Redesigning a small protein binder for a bacterial surface, one design at a time

Our target is a DUF1934 domain-containing protein from Bacillaceae.

Target sequence: MTESTPVQIHVLSEIQNGQEKETIEMNTTGEYIEKGTYSYLRYEETHELGAVKTTVKMNEHEVIVMRSGAITMKQRFIKDTVTLTDYGTPFGKLQLETKTNSLSIKKAELESRLVILYDLQIDVNETHVHKLVITYKEA

Starting binder, 82 residues: RRRLKFEMYNPDIPEDDAEMVGRVFASLIVGYPPINREGRIELLRRAIERLRRRARENAGTEAAETYREIAAYFQRVLDRLQ

In silico complex, binder last:
């Protein structure tokens, strides 16, 4: 029987396009679950497009971020690997390439931290550098 | 030349319009330009104006309905930003 643990979650997303940098930050509460070789974070977020339910499935080899609601997407991160991400909209699909440069999970007594460094390729001449940091601890 | 990979469900929408719609969604979803709130508002305003114009130009077609639906969707997003 798999049990969930209430957690406090901090999500920090840094986006760099050339010399311009944008930081997006969120604090929320959610659930932490361990099952098999994977750990899961589940939480809700409010996006400019509306409410979104997010699941982060992770282990030392890969991370999968899944969103549903106002945004539908599944983004898979595998170190040194290019993966395809589809973002669903009501009118079509936006397809982007994710190249994962670094993937680390550090679990500590007080809090745990997931860090992903990746490139997002939007068109032939534009690549955005992303850093995603998710910190979680027992609520 | 390689275009933004946005596949419009309605095949009657020309590539140029589909690409414009895709770039608006890229801005809304992943922050691909513009960077700030004012730029995003201006992007939405220009897109809505173009889509409503295209709807009028294609009156009586299935494409016209799609143009209007997208414009209405972007208008709702714009209202939330202002």
């Amino acid at each position: 029987m798999t049990e969930s643990t209430p957690v406090q979650i901090h999500v920090l997303s840094e986006i760099q396009n050339g010399q311009e940098k944008e930081t997006i930050e969120m604090n929320t509460t959610g659930e932490y679950i361990e099952k098999g070789t994977y750990s899961y974070l589940r939480y809700e977020e409010t996006h400019e497009l509306g409410a979104v339910k997010t699941t982060v499935k992770m282990n030392e080899h890969e991370v999968i971020v899944m969103r549903s609601g106002a945004i539908t997407m599944k983004q898979r991160f595998i170190k040194d690997t290019v993966t395809l991400t589809d973002y669903g909209t009501p009118f079509g699909k936006l397809q982007l390439e994710t190249k994962t440069n670094s993937l680390s999970i550090k679990k500590a007594e007080l809090e745990s931290r997931l860090v992903i460094l990746y490139d997002l390729q939007i068109d032939v001449n534009e690549t955005h550098v992303h850093k995603l940091v998710i910190t979680y601890k027992e609520a | 030349r390689r275009r933004l990979k946005f596949e419009m469900y309605n095949p009657d929408i020309p590539e140029d319009d589909a690409e414009m719609v895709g770039r608006v969604f890229a801005s809304l979803i992943v922050g691909y330009p513009p960077i700030n709130r004012e730029g995003r508002i201006e992007l939405l305003r220009r897109a809505i104006e173009r889509l409503r114009r295209r709807a009028r130009e294609n009156a009586g077609t299935e494409a016209a309905e799609t143009y209007r639906e997208i414009a209405a969707y972007f208008q709702r997003v714009l209202d939330r930003l202002q």

Everything here, both the structures and how the designs fared, comes from computer prediction; nobody has tested any of it at the bench.

The first design carried three swaps, K5L + F6V + E69F. In the starting binder, K5 sat in the N-terminal loop and paired backbone to backbone with the target's Q95. F6, next door, laid its ring against G92, K93 and L94 of the target. E69, on helix 3, rested against the target's F91. The predicted binding was weaker, so the starting binder stayed as the reference. L5 kept the backbone pairing and F69 still met F91, but V6 now reached only L94. The smaller side chain at position 6 probably covered less of the target, though three swaps together can't be told apart.

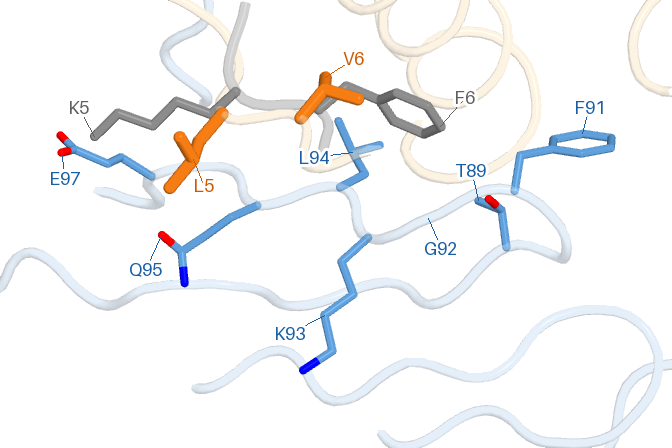
Close-up of K5L and F6V, with the old side chains in gray, the new ones in orange and the target's residues, including G92, K93, L94 and Q95, in blue. Only one of the repeated predictions is pictured each time, with dashes for its possible hydrogen bonds; a bond that most other predictions lack is treated as absent in the text.

Next came P34A + L81K. The binder's P34, in a loop, had no lasting contact with the target. L81, near the end of helix 3, lay against the target's E48. This design was predicted to bind better, and it became the new reference. K81 formed a salt bridge with E48, while A34 made only slight contact with N17 and E20. Two older links to E48, from the binder's R40 and R80, disappeared. Opposite charges at position 81 offer a likely reason for the gain, but the swap at 34 came along too.

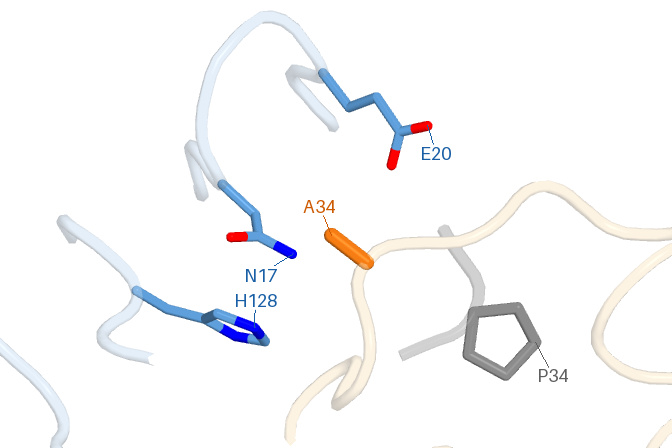
Close-up of P34A, the old binder laid onto the new pose, with the target's N17, E20 and H128.

Then a single swap, R1A, at the very start of the chain. R1 lay against the target's V124. Predicted binding was about level, and the reference stayed put. A1 still touched V124, which suggests that this contact needs neither the length nor the charge of arginine.

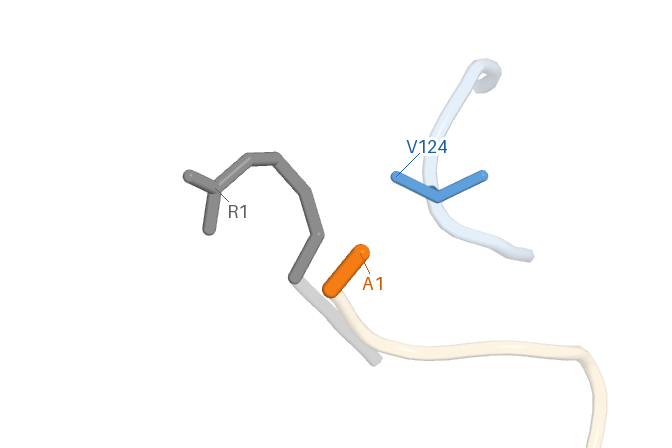
Close-up of R1A beside the target's V124.

The next design was also a single swap, A26L. A26 sits on helix 1, and its short side chain only grazed the target's L94. Here predicted binding was stronger, and L26 went into the reference. The leucine reached both L94 and I122 of the target. Some contacts elsewhere shifted: F6 picked up T89, while R1 let go of V124 and F25 of P90. The likeliest reason for the gain is simple: a larger greasy side chain covers more of a greasy patch.

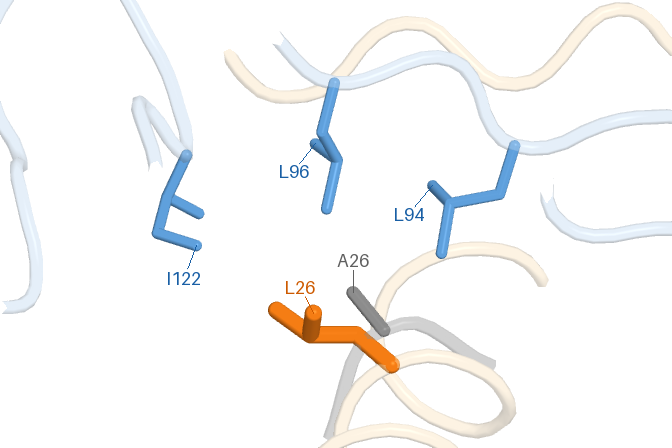
Close-up of A26L with the target's L94, L96 and I122.

After that, E7D + R80L. E7, in the N-terminal loop, paired backbone to backbone with the target's K93. R80, on helix 3, made light contact with E48 and L49. The prediction hardly moved, so the reference carried on unchanged. D7 kept the backbone pairing, and L80 still brushed E48. Aspartate carries the same charge as glutamate, which may be why position 7 took the change quietly.

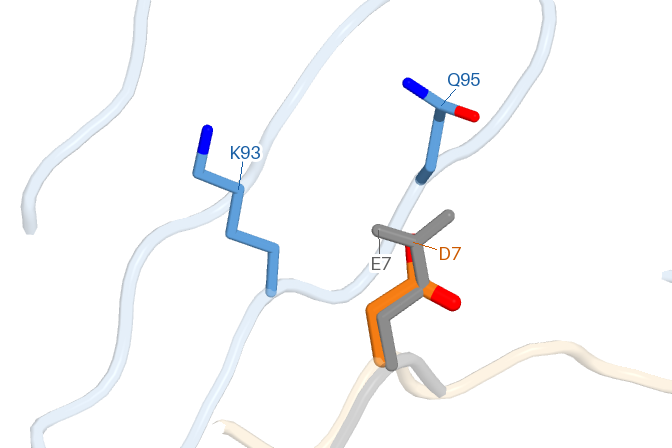
Close-up of E7D with the target's K93 and Q95.

Now three swaps at once, Y9K + R23F + I70V. Y9, in the loop, lay over the target's P90, F91 and G92 and paired with F91 through its backbone. R23, on helix 1, held a salt bridge with the target's D123. I70, on helix 3, sat against F91. The combination was predicted to bind better and became the reference. K9 kept the backbone pairing, stayed against P90 and F91, and added a side-chain hydrogen bond to the backbone of P90. V70 still met F91. F23 found no lasting partner, so the bridge to D123 was gone. The new hydrogen bond from K9 may have helped, but no design here tests these swaps separately.

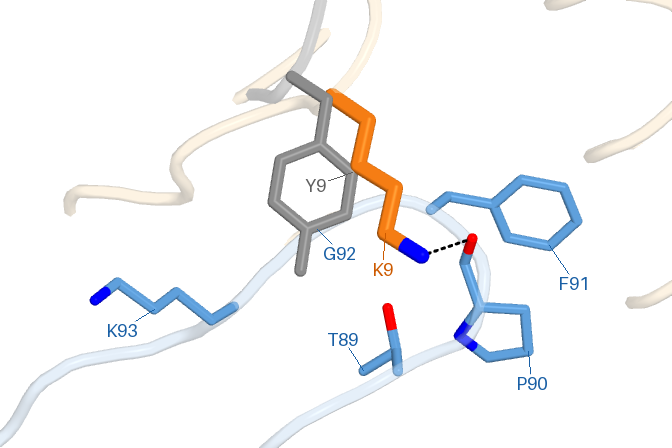
Close-up of Y9K with the target's T89, P90, F91, G92 and K93.

K5R followed, alone. In the current reference, K5 had only light contact with the target's K93, L94 and Q95. There was no real predicted change, and K5 stayed in the reference. R5 made the same light contacts. One positive side chain had replaced another, so a flat result is perhaps no surprise.

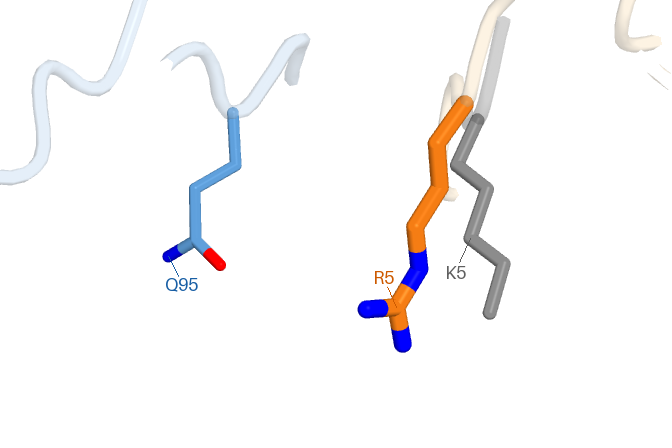
Close-up of K5R beside the target's Q95.

The next swap was Y32S. Y32 sits in the loop after helix 1, and it was busy: a hydrogen bond from its backbone to the target's E22, another from its side chain to E126, and its ring against E126 and H128. The design was predicted to bind worse, and the reference kept its tyrosine. S32 held on to the backbone bond with E22 and nothing else. Serine is probably just too small to replace what the ring was covering.

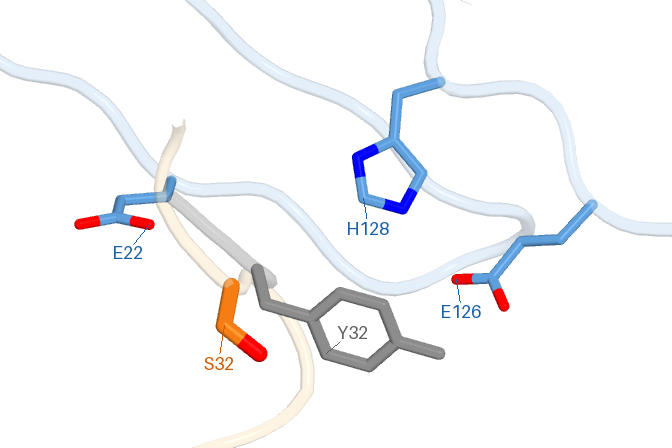
Close-up of Y32S with the target's E22, E126 and H128.

Then V30W, on helix 1. V30 lay against the target's Y87. Predicted binding dropped, and the valine stayed in the reference. The contacts alone don't explain this one. W30 touched more of the target than V30 had, reaching M73, Q75, T85, L96 and L120. Nearby, though, the binder's I29 lost L49, and P33 traded E22 for Q16. Perhaps the bulk of tryptophan cost the neighbors more than it brought in.

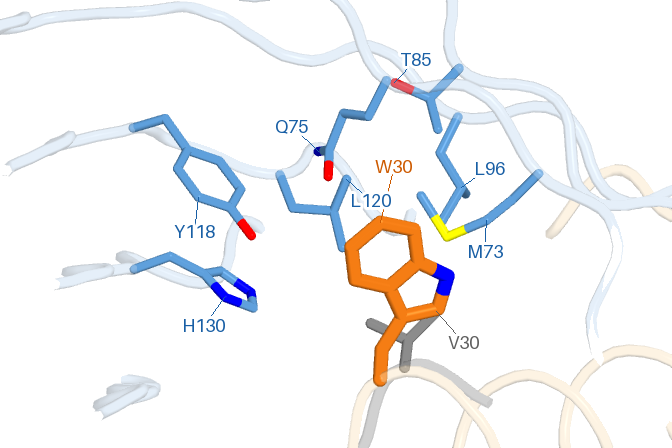
Close-up of V30W with the target's M73, Q75, T85, L96, Y118, L120 and H130.

Back to position 32, this time with Y32F. The tyrosine's contacts were as before: E22 through the backbone, E126 through a side-chain hydrogen bond, and E126 and H128 against the ring. The prediction came out about even, so the reference was kept. F32 lost the hydrogen bond to E126 but kept everything else. Set beside the serine design, this suggests that the aromatic ring matters more here than the hydroxyl.

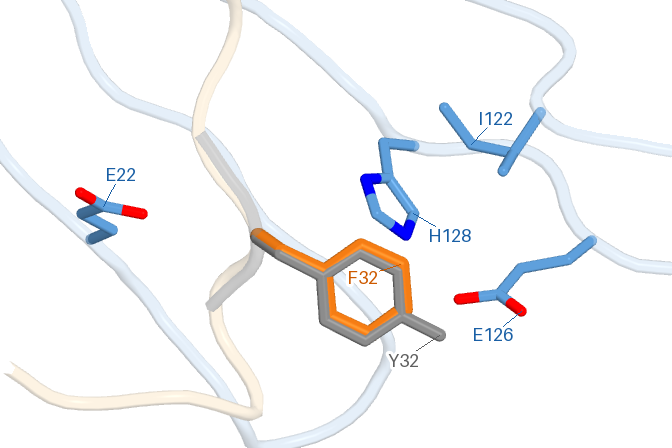
Close-up of Y32F with the target's E22, I122, E126 and H128.

The following design combined K5I + E7R + P33L. K5 touched the target lightly. E7 paired with K93 through its backbone and also lay against it. P33, in the loop beside Y32, sat against I15, E20, K21 and E22 of the target. The predicted loss was large, and none of the three swaps was kept. I5 did gain a backbone pairing with Q95, and R7 kept the one with K93. But L33 made only slight contact with N17, E20 and H128, and Y32 lost its backbone bond to E22. Placing a positive arginine near the positive K93 may have hurt as well; the three effects can't be separated.

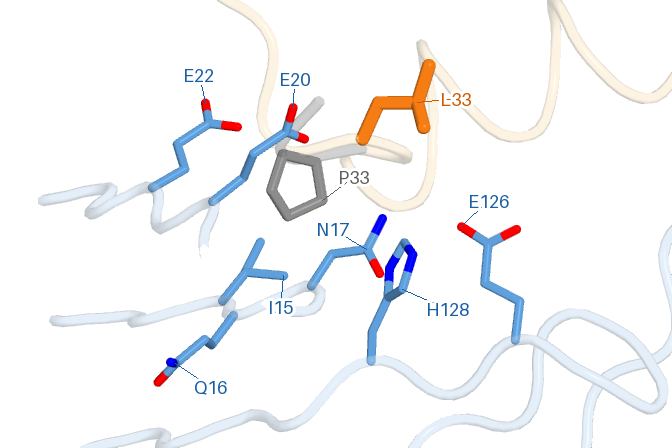
Close-up of P33L with the target's I15, Q16, N17, E20, E22, E126 and H128.

Next, F6S + M8F. By now F6 covered a run of the target from T89 through F91, G92 and K93 to L94. M8 made slight contact with F91 and G92. This design was predicted to bind much worse, and the reference held. S6 only grazed K93 and L94, while F8 touched the same two residues as M8 had. Farther off, K9 lost P90 and E69 lost F91. A small polar serine is a poor stand-in for a large greasy ring, which is the likelier source of the loss, though M8F was there too.

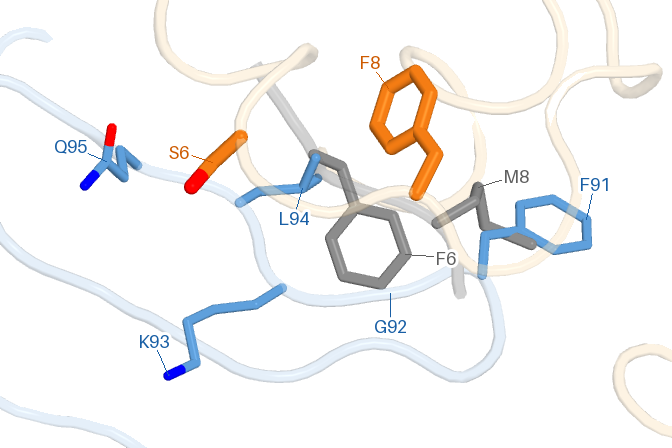
Close-up of F6S and M8F, the old binder laid onto the new pose, with the target's F91, G92, K93, L94 and Q95.

Then R3T + A34G, both in loops. R3 had slight contact with the target's D123, and A34 with E20. Predicted binding was essentially unchanged, and so was the reference. T3 touched D123 and V124 lightly, G34 still touched E20, and E7 gained a salt bridge with K93. Neither old side chain was doing much at the interface, which probably accounts for the result.

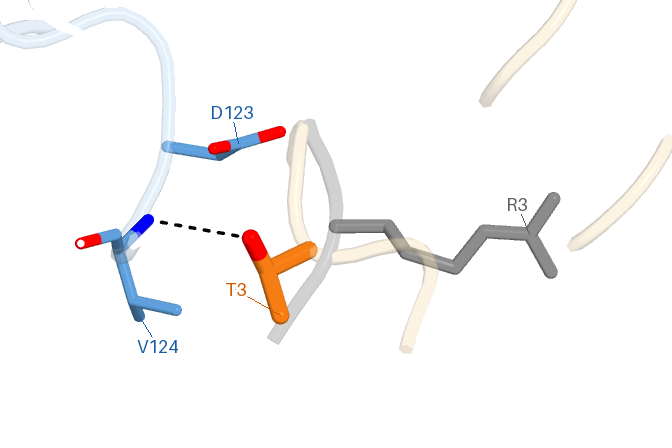
Close-up of R3T with the target's D123 and V124.

Position 70 came up again with V70M, on helix 3. V70 lay against the target's F91. The predicted difference was negligible, and valine stayed in the reference. M70 met F91 just as V70 had, so this spot seems content with either greasy side chain.

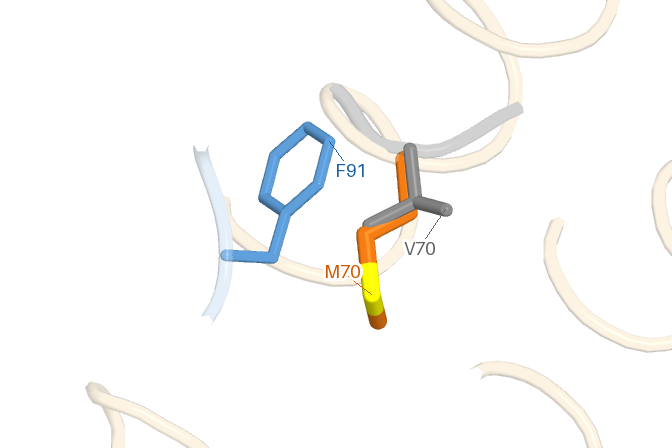
Close-up of V70M against the target's F91.

The next design joined R2A + L26I + Y32M. R2 made slight contact with D123. L26 covered L94 and I122, and Y32 had its familiar contacts with E22, E126 and H128. Predicted binding was weaker, and the reference remained. I26 kept both of its partners, and A2 had no lasting contact. M32 kept only H128, losing E22 and E126. Methionine has no aromatic ring, which fits the other designs at position 32, but the three swaps share the blame.

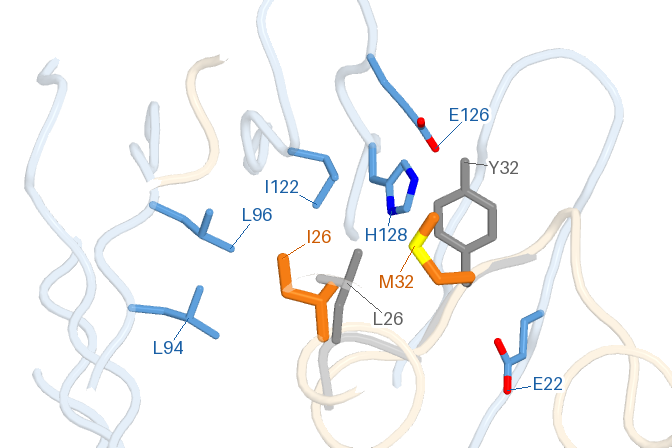
Close-up of Y32M and L26I with the target's E22, L94, L96, I122, E126 and H128.

F25Y + K81I followed. F25, on helix 1, lay against the target's T89 and F91. K81 held its salt bridge with E48. A steep drop was predicted, and the reference did not change. Y25 kept T89 but lost F91. I81 still touched E48, now without a salt bridge. The binder's R40 also lost its salt bridge with E22. Isoleucine has no charge to offer E48, which may be part of the story; how much belongs to F25Y is unknown.

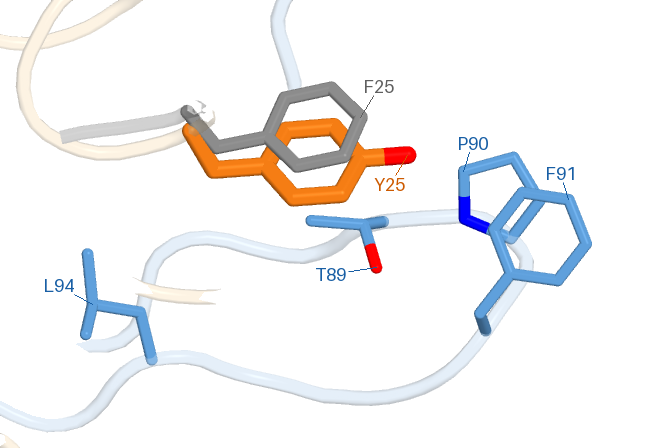
Close-up of F25Y with the target's T89, P90, F91 and L94.

Then came P33Y + R80W. P33 sat against I15, E20, K21 and E22, and the side chain of R80 made hydrogen bonds to the backbone of E48 and L49. The design was predicted to bind far worse, and it was set aside. Y33 moved to S13 and I15 and gained a hydrogen bond to R67, while W80 lay against E48. Y32 lost its backbone bond to E22, and R40 its salt bridge there. As with L33, a larger residue at 33 went along with lost contact around E20 to E22, perhaps because the proline's compact shape suits that spot.

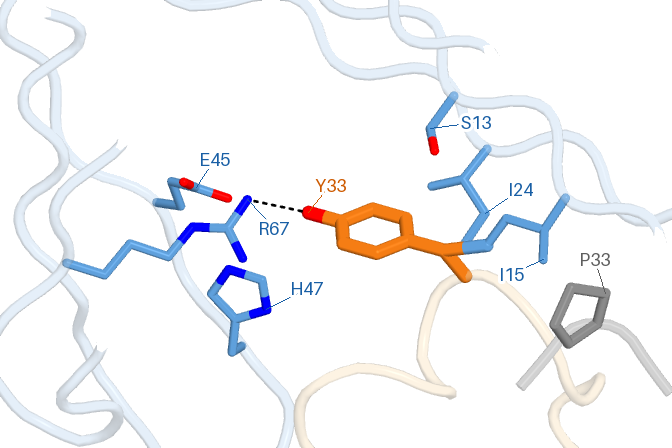
Close-up of P33Y, the old binder laid onto the new pose, with the target's S13, I15, I24, E45, H47 and R67.

So the overall best is the reference set by Y9K + R23F + I70V, which also carries P34A, L81K and A26L. It is predicted to bind far better than the starting binder, with a confidently modelled interface.

Best design: RRRLKFEMKNPDIPEDDAEMVGFVFLSLIVGYPAINREGRIELLRRAIERLRRRARENAGTEAAETYREVAAYFQRVLDRKQ

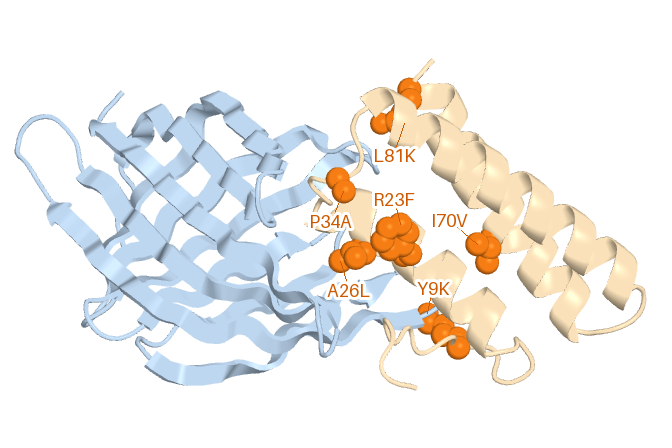
The whole final complex, target in pale blue and binder in pale orange, with the side chains that differ from the start as orange spheres.

What does this target want from a binder? The predictions favor greasy side chains over the stretch from T89 to L94 and nearby I122. Position 6 looks best with a large aromatic; valine and serine both appeared in weaker designs, though always with other swaps. Position 26 favors leucine over alanine, the clearest single gain here. Position 70 takes valine or methionine equally well. F25 is best left alone, on the evidence of one mixed design.

At position 32, keep an aromatic ring against E126 and H128: phenylalanine matched tyrosine, and serine did not. At 33, the predictions favor proline beside E20 to E22, with the caution that both replacements came in combinations. At 30, avoid tryptophan.

Charge matters too. Lysine at 81 suits the acidic E48, and an acid at 7 suits K93, although neither was tested alone. Lysine at 9 belongs to the best design, its own share unknown. Positions 1, 3, 5 and 34 tolerated mild changes, so they look like poor places to search for large gains.